# Mutating a minibinder against a DUF6916 domain-containing protein

The target is a DUF6916 domain-containing protein from Chloroflexota.

Target sequence: MTSLDKLQSADFLPCINQTFRIQLNGSGSVDLELVNVTEADSMRRPERAAPAARQPFSLHFLGPVSSQYLAQHIYRLEHAQLGAFDLFIVPLGPEAGRMRYEAIFA

Starting binder: QLRPIEPFEHTRIMLARLPDGRPGAARVRTYLEDGRVVEEVLEYIDEDDLTDDILRQIANRLQ

The predicted pose of the binder on its target:
């Protein structure tokens, strides 16, 4: 299990267009495609807080073409290179029958 | 926890600048209107009011 607190945007950049799988107990699995990695503005400005924290970033995923989506929750994602980790993800609304999701690291 | 996409309505908290430019967050309602995703800001949250509970609703915590 890879610790979530050690992952940075650079770890996800080579994984764009790759699949992260979520196993649902008794309900099969859901495949998410990582479609973008964006470095966000810092939540804290350097003059107001210690700058030791990692640069905030966000991940955007697309779910499968489906009539269903994953509710906002913490899910265990599995990836061939990054391993397994728990990630809080938020649905943003569908795009052409695929739900968009965001995970923010801040 | 699978849910049906139709009808889609979801409320989340996201990082955002307040109308006066200060940093903070916004509570945003997202829904479909004529097949398009629409976002509606329900309230703004000043940076000074960002509690740990609110931050957990926004982001995966960096260590």
């Amino acid at each position: 299990m890879t610790s979530l607190d050690k992952l940075q945007s650079a770890d996800f950049l080579p994984c764009i267009n790759q699949t992260f799988r979520i196993q649902l107990n008794g309900s099969g699995s859901v495949d998410l495609e990582l479609v973008n990695v964006t470095e966000a503005d810092s939540m804290r400005r350097p003059e107001r807080a210690a700058p030791a924290a990692r640069q905030p970033f966000s991940l955007h995923f697309l779910g499968p073409v489906s009539s269903q989506y994953l509710a906002q929750h913490i899910y265990r994602l599995e990836h061939a290179q990054l391993g397994a980790f728990d990630l809080f993800i938020v649905p943003l609304g569908p795009e052409a029958g695929r739900m968009r999701y965001e995970a923010i690291f801040a | 926890q699978l849910r049906p996409i139709e009808p889609f309505e979801h409320t989340r908290i996201m990082l955002a600048r307040l109308p006066d430019g200060r940093p903070g967050a916004a509570r945003v309602r997202t829904y479909l209107e004529d097949g398009r995703v629409v976002e509606e800001v329900l309230e703004y949250i000043d940076e000074d009011d960002l509690t740990d509970d609110i931050l957990r609703q926004i982001a995966n915590r960096l260590q």

All structures and effects on binding described here were computed, not measured.

## Step 1: Phe8 to Trp

Changing the binder's loop residue Phe8 to Trp was predicted to be helpful. Phe8 had rested against the target's Tyr69, Leu92, Gly93, Pro94 and Met99. Trp kept these partners and also reached Pro91, so its broader ring probably covered this largely nonpolar patch more fully. The variant became the running best.

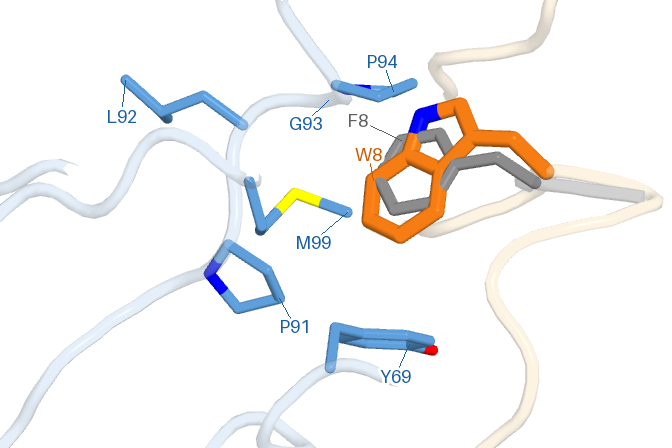
Phe8 (gray) to Trp (orange), with the target's Tyr69, Pro91, Leu92, Gly93, Pro94 and Met99 in blue. Throughout, dashed lines are the polar contacts of just the one model drawn; a bond that most other predictions lack is treated as absent in the text.

## Step 2: Thr30 to His

Thr30 to His, in the binder's second strand, ranked far worse and was dropped. Thr30 had only grazed the target's Leu92, yet with His the model could not place the binder reliably. The larger ring may have crowded the interface or disturbed the strand, which β-branched Thr suits well.

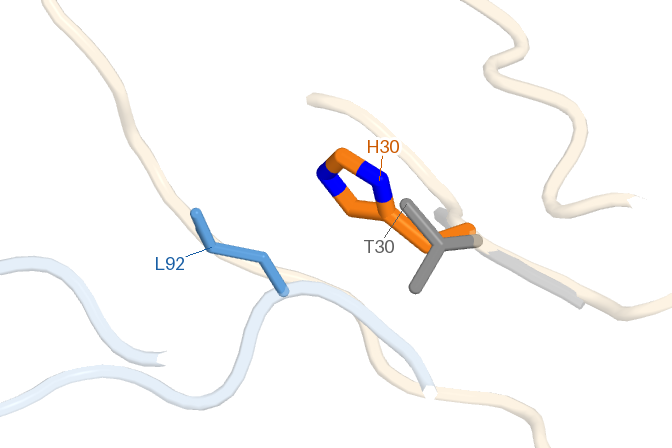
Thr30 to His, beside the target's Leu92.

## Step 3: Arg12 to Lys, Ala16 to Gln, Asp48 to Arg

This combination came out far behind in the prediction and was discarded. No dependable binding pose remained. Of the three binder residues, only Arg12, in the first strand, had steadily touched the target, lying against Val90 and Leu92. Lys retains the charge but lacks the flat guanidinium group, which might have mattered, although the other mutations could also have been responsible.

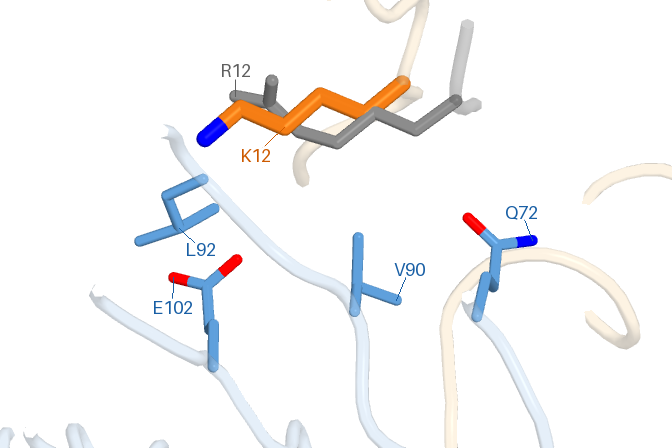
Arg12 to Lys, with the target's Gln72, Val90, Leu92 and Glu102.

## Step 4: Leu2 to Glu, Arg12 to Glu, Leu15 to Glu

With these three glutamates, the binder was far less likely to bind, by the model, and none was kept. Its position on the target became uncertain. Leu2, in the N-terminal loop, had nestled against the target's Leu24, Gln68, Tyr69 and Leu70, and Arg12 against Val90 and Leu92, while Leu15 had no regular partner. Carboxylates are costly to bury against such nonpolar surfaces, a plausible explanation that singles out no one mutation.

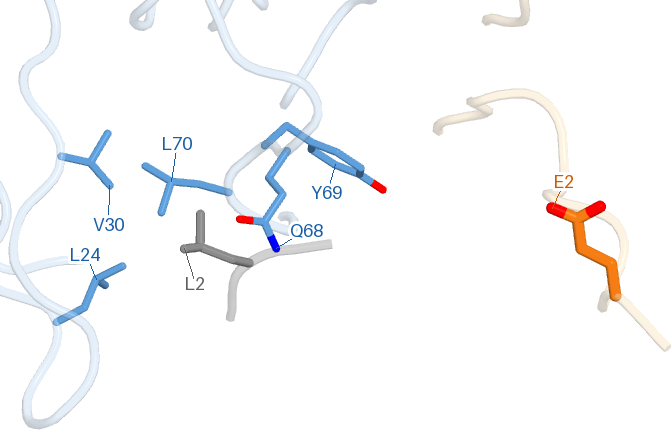
Leu2 to Glu, overlaid on the earlier design's pose, with the target's Leu24, Val30, Gln68, Tyr69 and Leu70.

## Step 5: His10 to Tyr

Replacing His10 with Tyr in the binder's first strand was predicted to be very harmful, so His stayed. It had hydrogen-bonded to the target's Gln72 and lain against both Gln72 and Pro91. With Tyr, the model found no convincing complex, suggesting that the longer ring could not reproduce that fit.

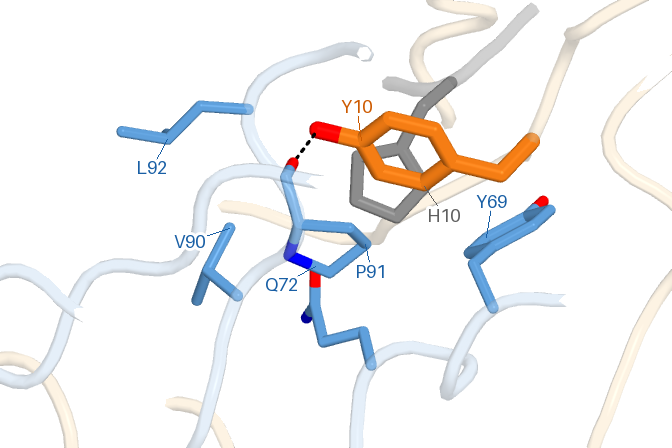
His10 to Tyr, among the target's Tyr69, Gln72, Val90, Pro91 and Leu92.

## Step 6: Arg3 to Trp, Trp8 to Val, Val37 to Ile

Together these mutations ranked far worse and were set aside. The binder lost its well-defined pose. Its Arg3 had contacted the target's Tyr69 and Ala71, and its Val37, in the third strand, had touched Gly93. Val is too small to span the patch that Trp8 covered, making that mutation a reasonable suspect, but it was not tested alone.

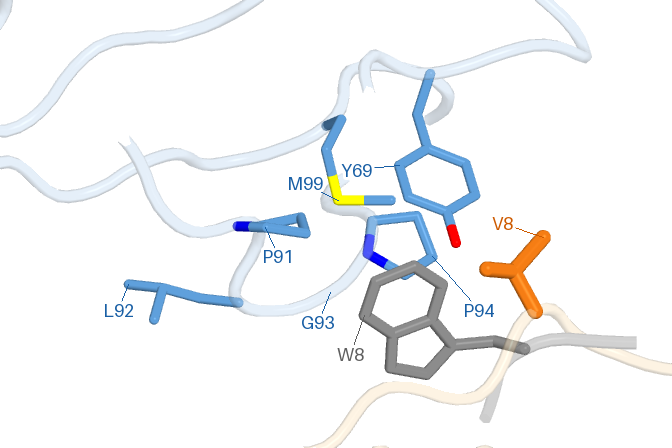
Trp8 to Val, overlaid on the earlier design's pose, with the target's Tyr69, Pro91 to Pro94, and Met99.

## Step 7: Arg61 to Ser

Arg61 to Ser, in the binder's C-terminal loop, came out behind in the prediction and was not kept. Arg61 had leaned on the target's Asp5 and Arg54, despite sharing the latter's positive charge. Ser removed that repulsion and hydrogen-bonded to Arg54 and the backbone of Ala106, while the binder's Asn60 gained contact with Leu87. These gains apparently did not repay the lost packing of the long side chain.

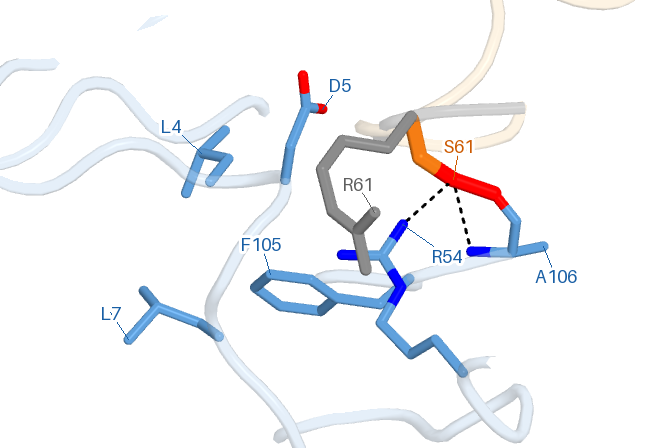
Arg61 to Ser, with the target's Leu4, Asp5, Leu7, Arg54, Phe105 and Ala106.

## Step 8: Ile5 to Phe, His10 to Ala, Glu47 to Asp

The model judged this variant far less likely to bind, and it was rejected. No trustworthy pose emerged. The binder's loop residue Ile5 had formed a backbone hydrogen bond with the target's Ser67 and fitted among Ser67, Gln68, Tyr69, Pro94 and Met99. Phe may have been too bulky there, and Ala10 lacked the ring that met Gln72 and Pro91. Glu47 had made no lasting contact. The separate effects remained unknown.

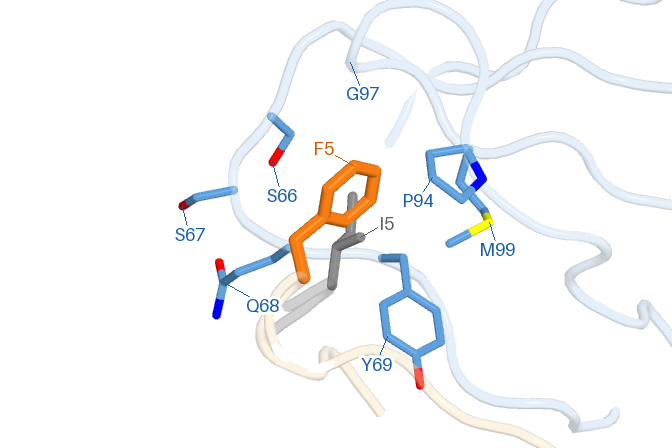
Ile5 to Phe, with the target's Ser66 to Tyr69, Pro94, Gly97 and Met99.

## Step 9: Arg56 to Asn

Arg56 to Asn, in the binder's helix, came out far ahead in the prediction. Both side chains merely brushed the target's Phe88, so direct contacts did not explain the gain. Farther along the binder, Leu62 picked up packing against the target's Asp5 and Arg54, hinting that the tail had settled differently. This design became the running best.

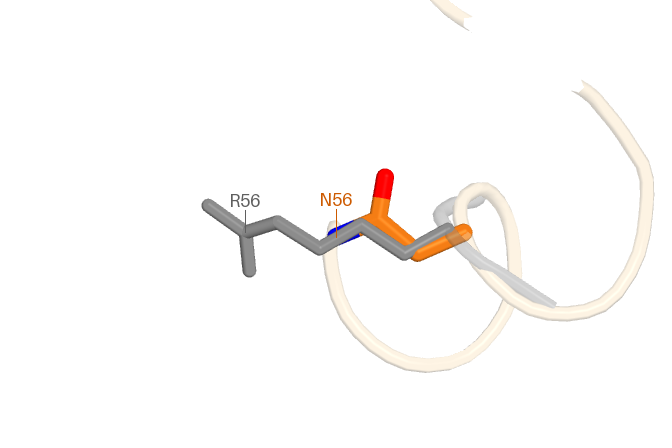
Arg56 to Asn, with no target residue near enough to be drawn.

## Step 10: Arg3 to Pro, Glu9 to Ser, Leu15 to Met

This trio ranked better, and all three mutations entered the running best. Pro3 preserved Arg3's backbone hydrogen bond and packing with the target's Tyr69 but no longer touched Ala71. Binder positions 9 and 15 had no steady target partner before or after.

Nearby, the binder's Leu2 gained a backbone hydrogen bond to Gln68 and lost contact with Tyr69. Its Gln1 lost a backbone hydrogen bond with Ala71, and its His10 lost the hydrogen bond to Gln72. Proline may have stiffened the loop in a useful shape, though the benefit could be assigned only to the set.

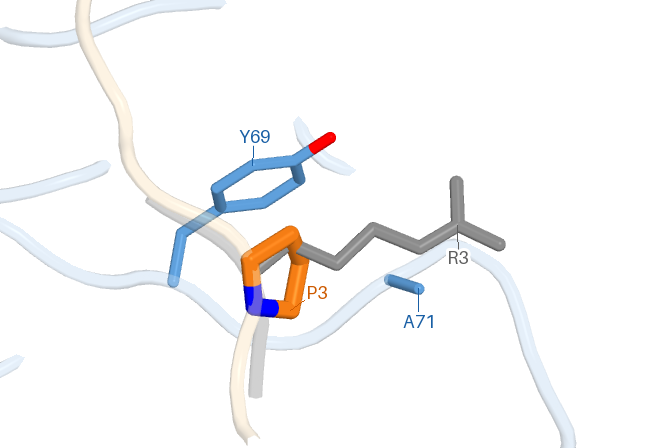
Arg3 to Pro, beside the target's Tyr69 and Ala71.

## Step 11: Thr51 to Asp, Gln57 to Phe, Arg61 to Ser

These mutations were predicted to be very harmful and were discarded. The model could no longer dock the binder with confidence. The binder's loop residue Thr51 had lacked a steady contact, Gln57 in the helix had just skimmed the target's Gln72 and Phe88, and Arg61 by now only grazed Asp5, Arg54 and Ala106. Such faint contacts explained little, although Ser61 alone had already ranked worse in an earlier design.

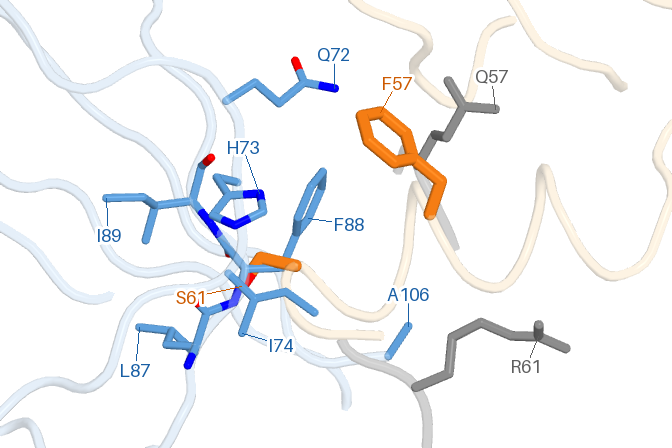
Arg61 to Ser and Gln57 to Phe, overlaid on the earlier design's pose, with the target's Gln72 to Ile74, Leu87 to Ile89, and Ala106.

## Step 12: Trp8 to Phe, Thr51 to Asp, Gln57 to Phe

This set fell far behind in the prediction, leaving the running best unchanged. Again there was no reliable pose. Phe8 restored the smaller ring that had missed the target's Pro91, but the starting binder had held a pose with it. Suspicion therefore fell more on Asp51 and Phe57, both shared with the previous step.

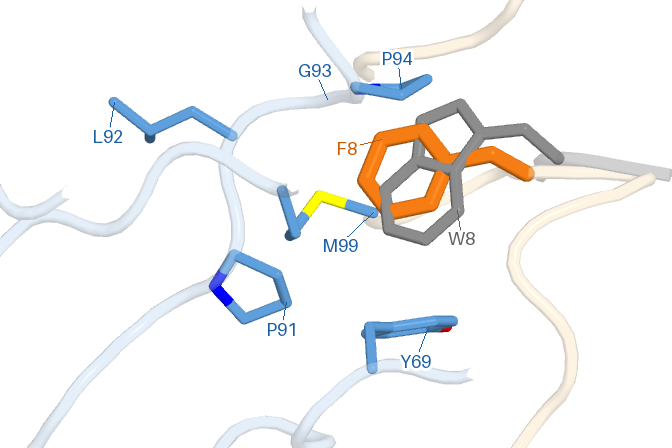
Trp8 to Phe, with the target's Tyr69, Pro91 to Pro94, and Met99.

## Step 13: Pro4 to Met, Trp8 to Pro, Leu62 to Met

Changing these three loop residues made binding far less likely, by the model, and the variant was dropped. Its placement was uncertain. The binder's Pro4 had lightly touched the target's Ser67, Gln68 and Tyr69, while Leu62 had lain against Asp5 and Arg54 and formed a backbone hydrogen bond with Ala106. Losing the broad Trp8 ring was a plausible cause, but removing one proline and adding another could also have reshaped the loop.

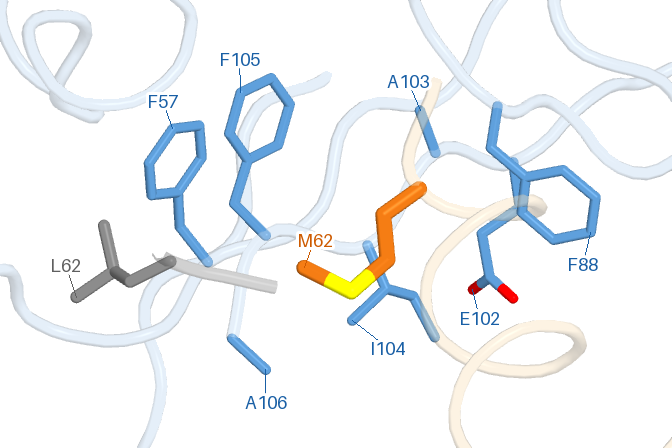
Leu62 to Met, overlaid on the earlier design's pose, with the target's Phe57, Phe88 and Glu102 to Ala106.

## Step 14: Gln57 to Phe

On its own, Gln57 to Phe in the binder's helix ranked far worse and was rejected. Gln had made only glancing contact with the target's Gln72 and Phe88, yet Phe left no credible pose. Perhaps the rigid ring did not fit at this edge of the interface. This mutation could have been enough to account for steps 11 and 12, so those said little about Asp51.

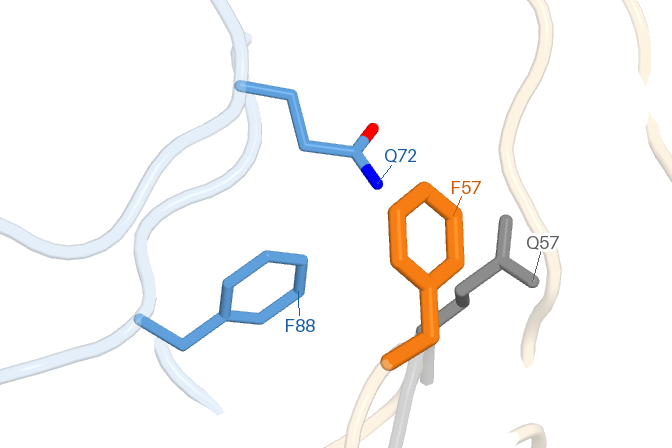
Gln57 to Phe, near the target's Gln72 and Phe88.

## Step 15: His10 to Ser

Shortening the binder's His10 to Ser was predicted to be very harmful, and His was retained. It had rested on the target's Gln72 and Pro91, whereas Ser scarcely reached Pro91. The binder's Gln63 also lost its packing against Asp5. Because the running best already lacked the hydrogen bond to Gln72, size and shape probably mattered most at position 10, with Ser too small and Tyr too large.

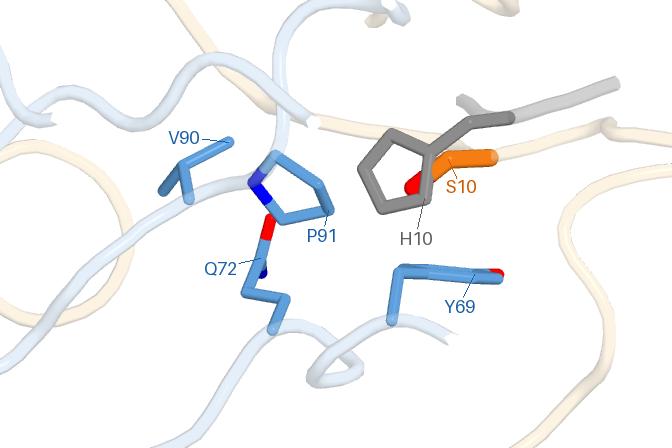
His10 to Ser, with the target's Tyr69, Gln72, Val90 and Pro91.

## Step 16: Arg12 to Tyr, Leu62 to Ala, Gln63 to Arg

These mutations came out behind in the prediction and were not adopted. The binder's Tyr12 lay against the target's Val90 and Leu92, as Arg had. Arg63 kept Gln63's contacts with Asp5 and added a salt bridge to it, and His10 regained its hydrogen bond to Gln72. Ala62 preserved the backbone hydrogen bond with Ala106 but lost the packing on Asp5 and Arg54. That loss may have outweighed the polar gains, although no mutation was isolated.

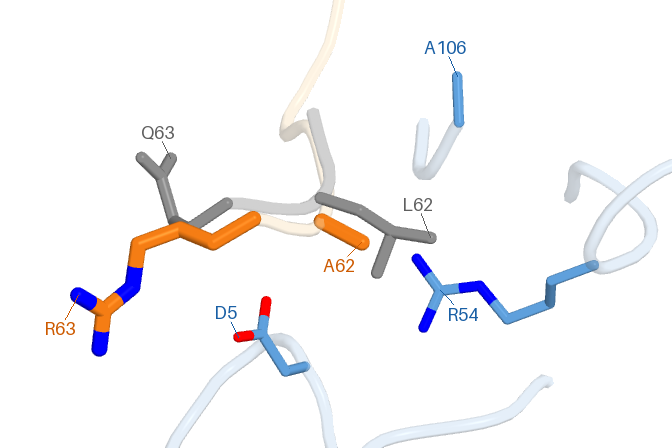
Leu62 to Ala and Gln63 to Arg, with the target's Asp5, Arg54 and Ala106.

## The final design

The best design overall came from step 10 and carried Arg3 to Pro, Phe8 to Trp, Glu9 to Ser, Leu15 to Met and Arg56 to Asn. It ranked far better than the starting binder, with a confidently predicted interface.

Final sequence: QLPPIEPWSHTRIMMARLPDGRPGAARVRTYLEDGRVVEEVLEYIDEDDLTDDILNQIANRLQ

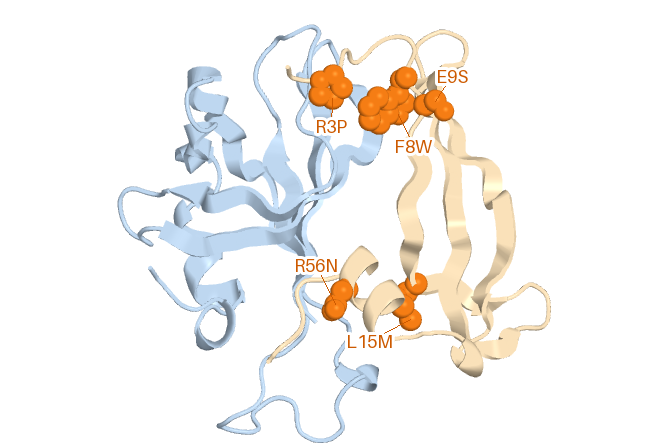
The final complex, with the target in pale blue, the binder in pale orange and the side chains that differ from the start as orange spheres.

## What this target wants from a binder

The predictions favored an N-terminal binder loop that hydrogen-bonded along the target's Ser67 to Tyr69 through its backbone and presented nonpolar side chains. Leu2 met the target's Leu24 and Leu70, Pro3 met Tyr69, and Ile5 reached Pro94 and Met99. Position 8 did best with a large aromatic, Trp, spanning Tyr69, Pro91 to Pro94, and Met99.

In the binder's strands, the model preferred His10 against the target's Gln72 and Pro91 over both a larger and a smaller residue. Arg12 supplied a long side chain across Val90 and Leu92, while Leu32 and Val37 gave nonpolar contact with Pro94 and Gly93.

At the other end, the binder's Ala59 touched the target's Ile104, and polar Asn60 hydrogen-bonded to the backbone of Phe88, Ile104 and Ala106. Leu62 and Gln63 lay against Asp5. The predictions favored Asn over Arg at position 56, and Arg over Ser at 61.

The model argued against the rings tried at the lightly touching positions 30 and 57. Less certainly, since these came in combinations, it disfavored shrinking Trp8 or Leu62, enlarging Ile5, and placing acids at positions 2 and 12. Added hydrogen bonds or a salt bridge did not improve predicted binding in variants that also gave up packing.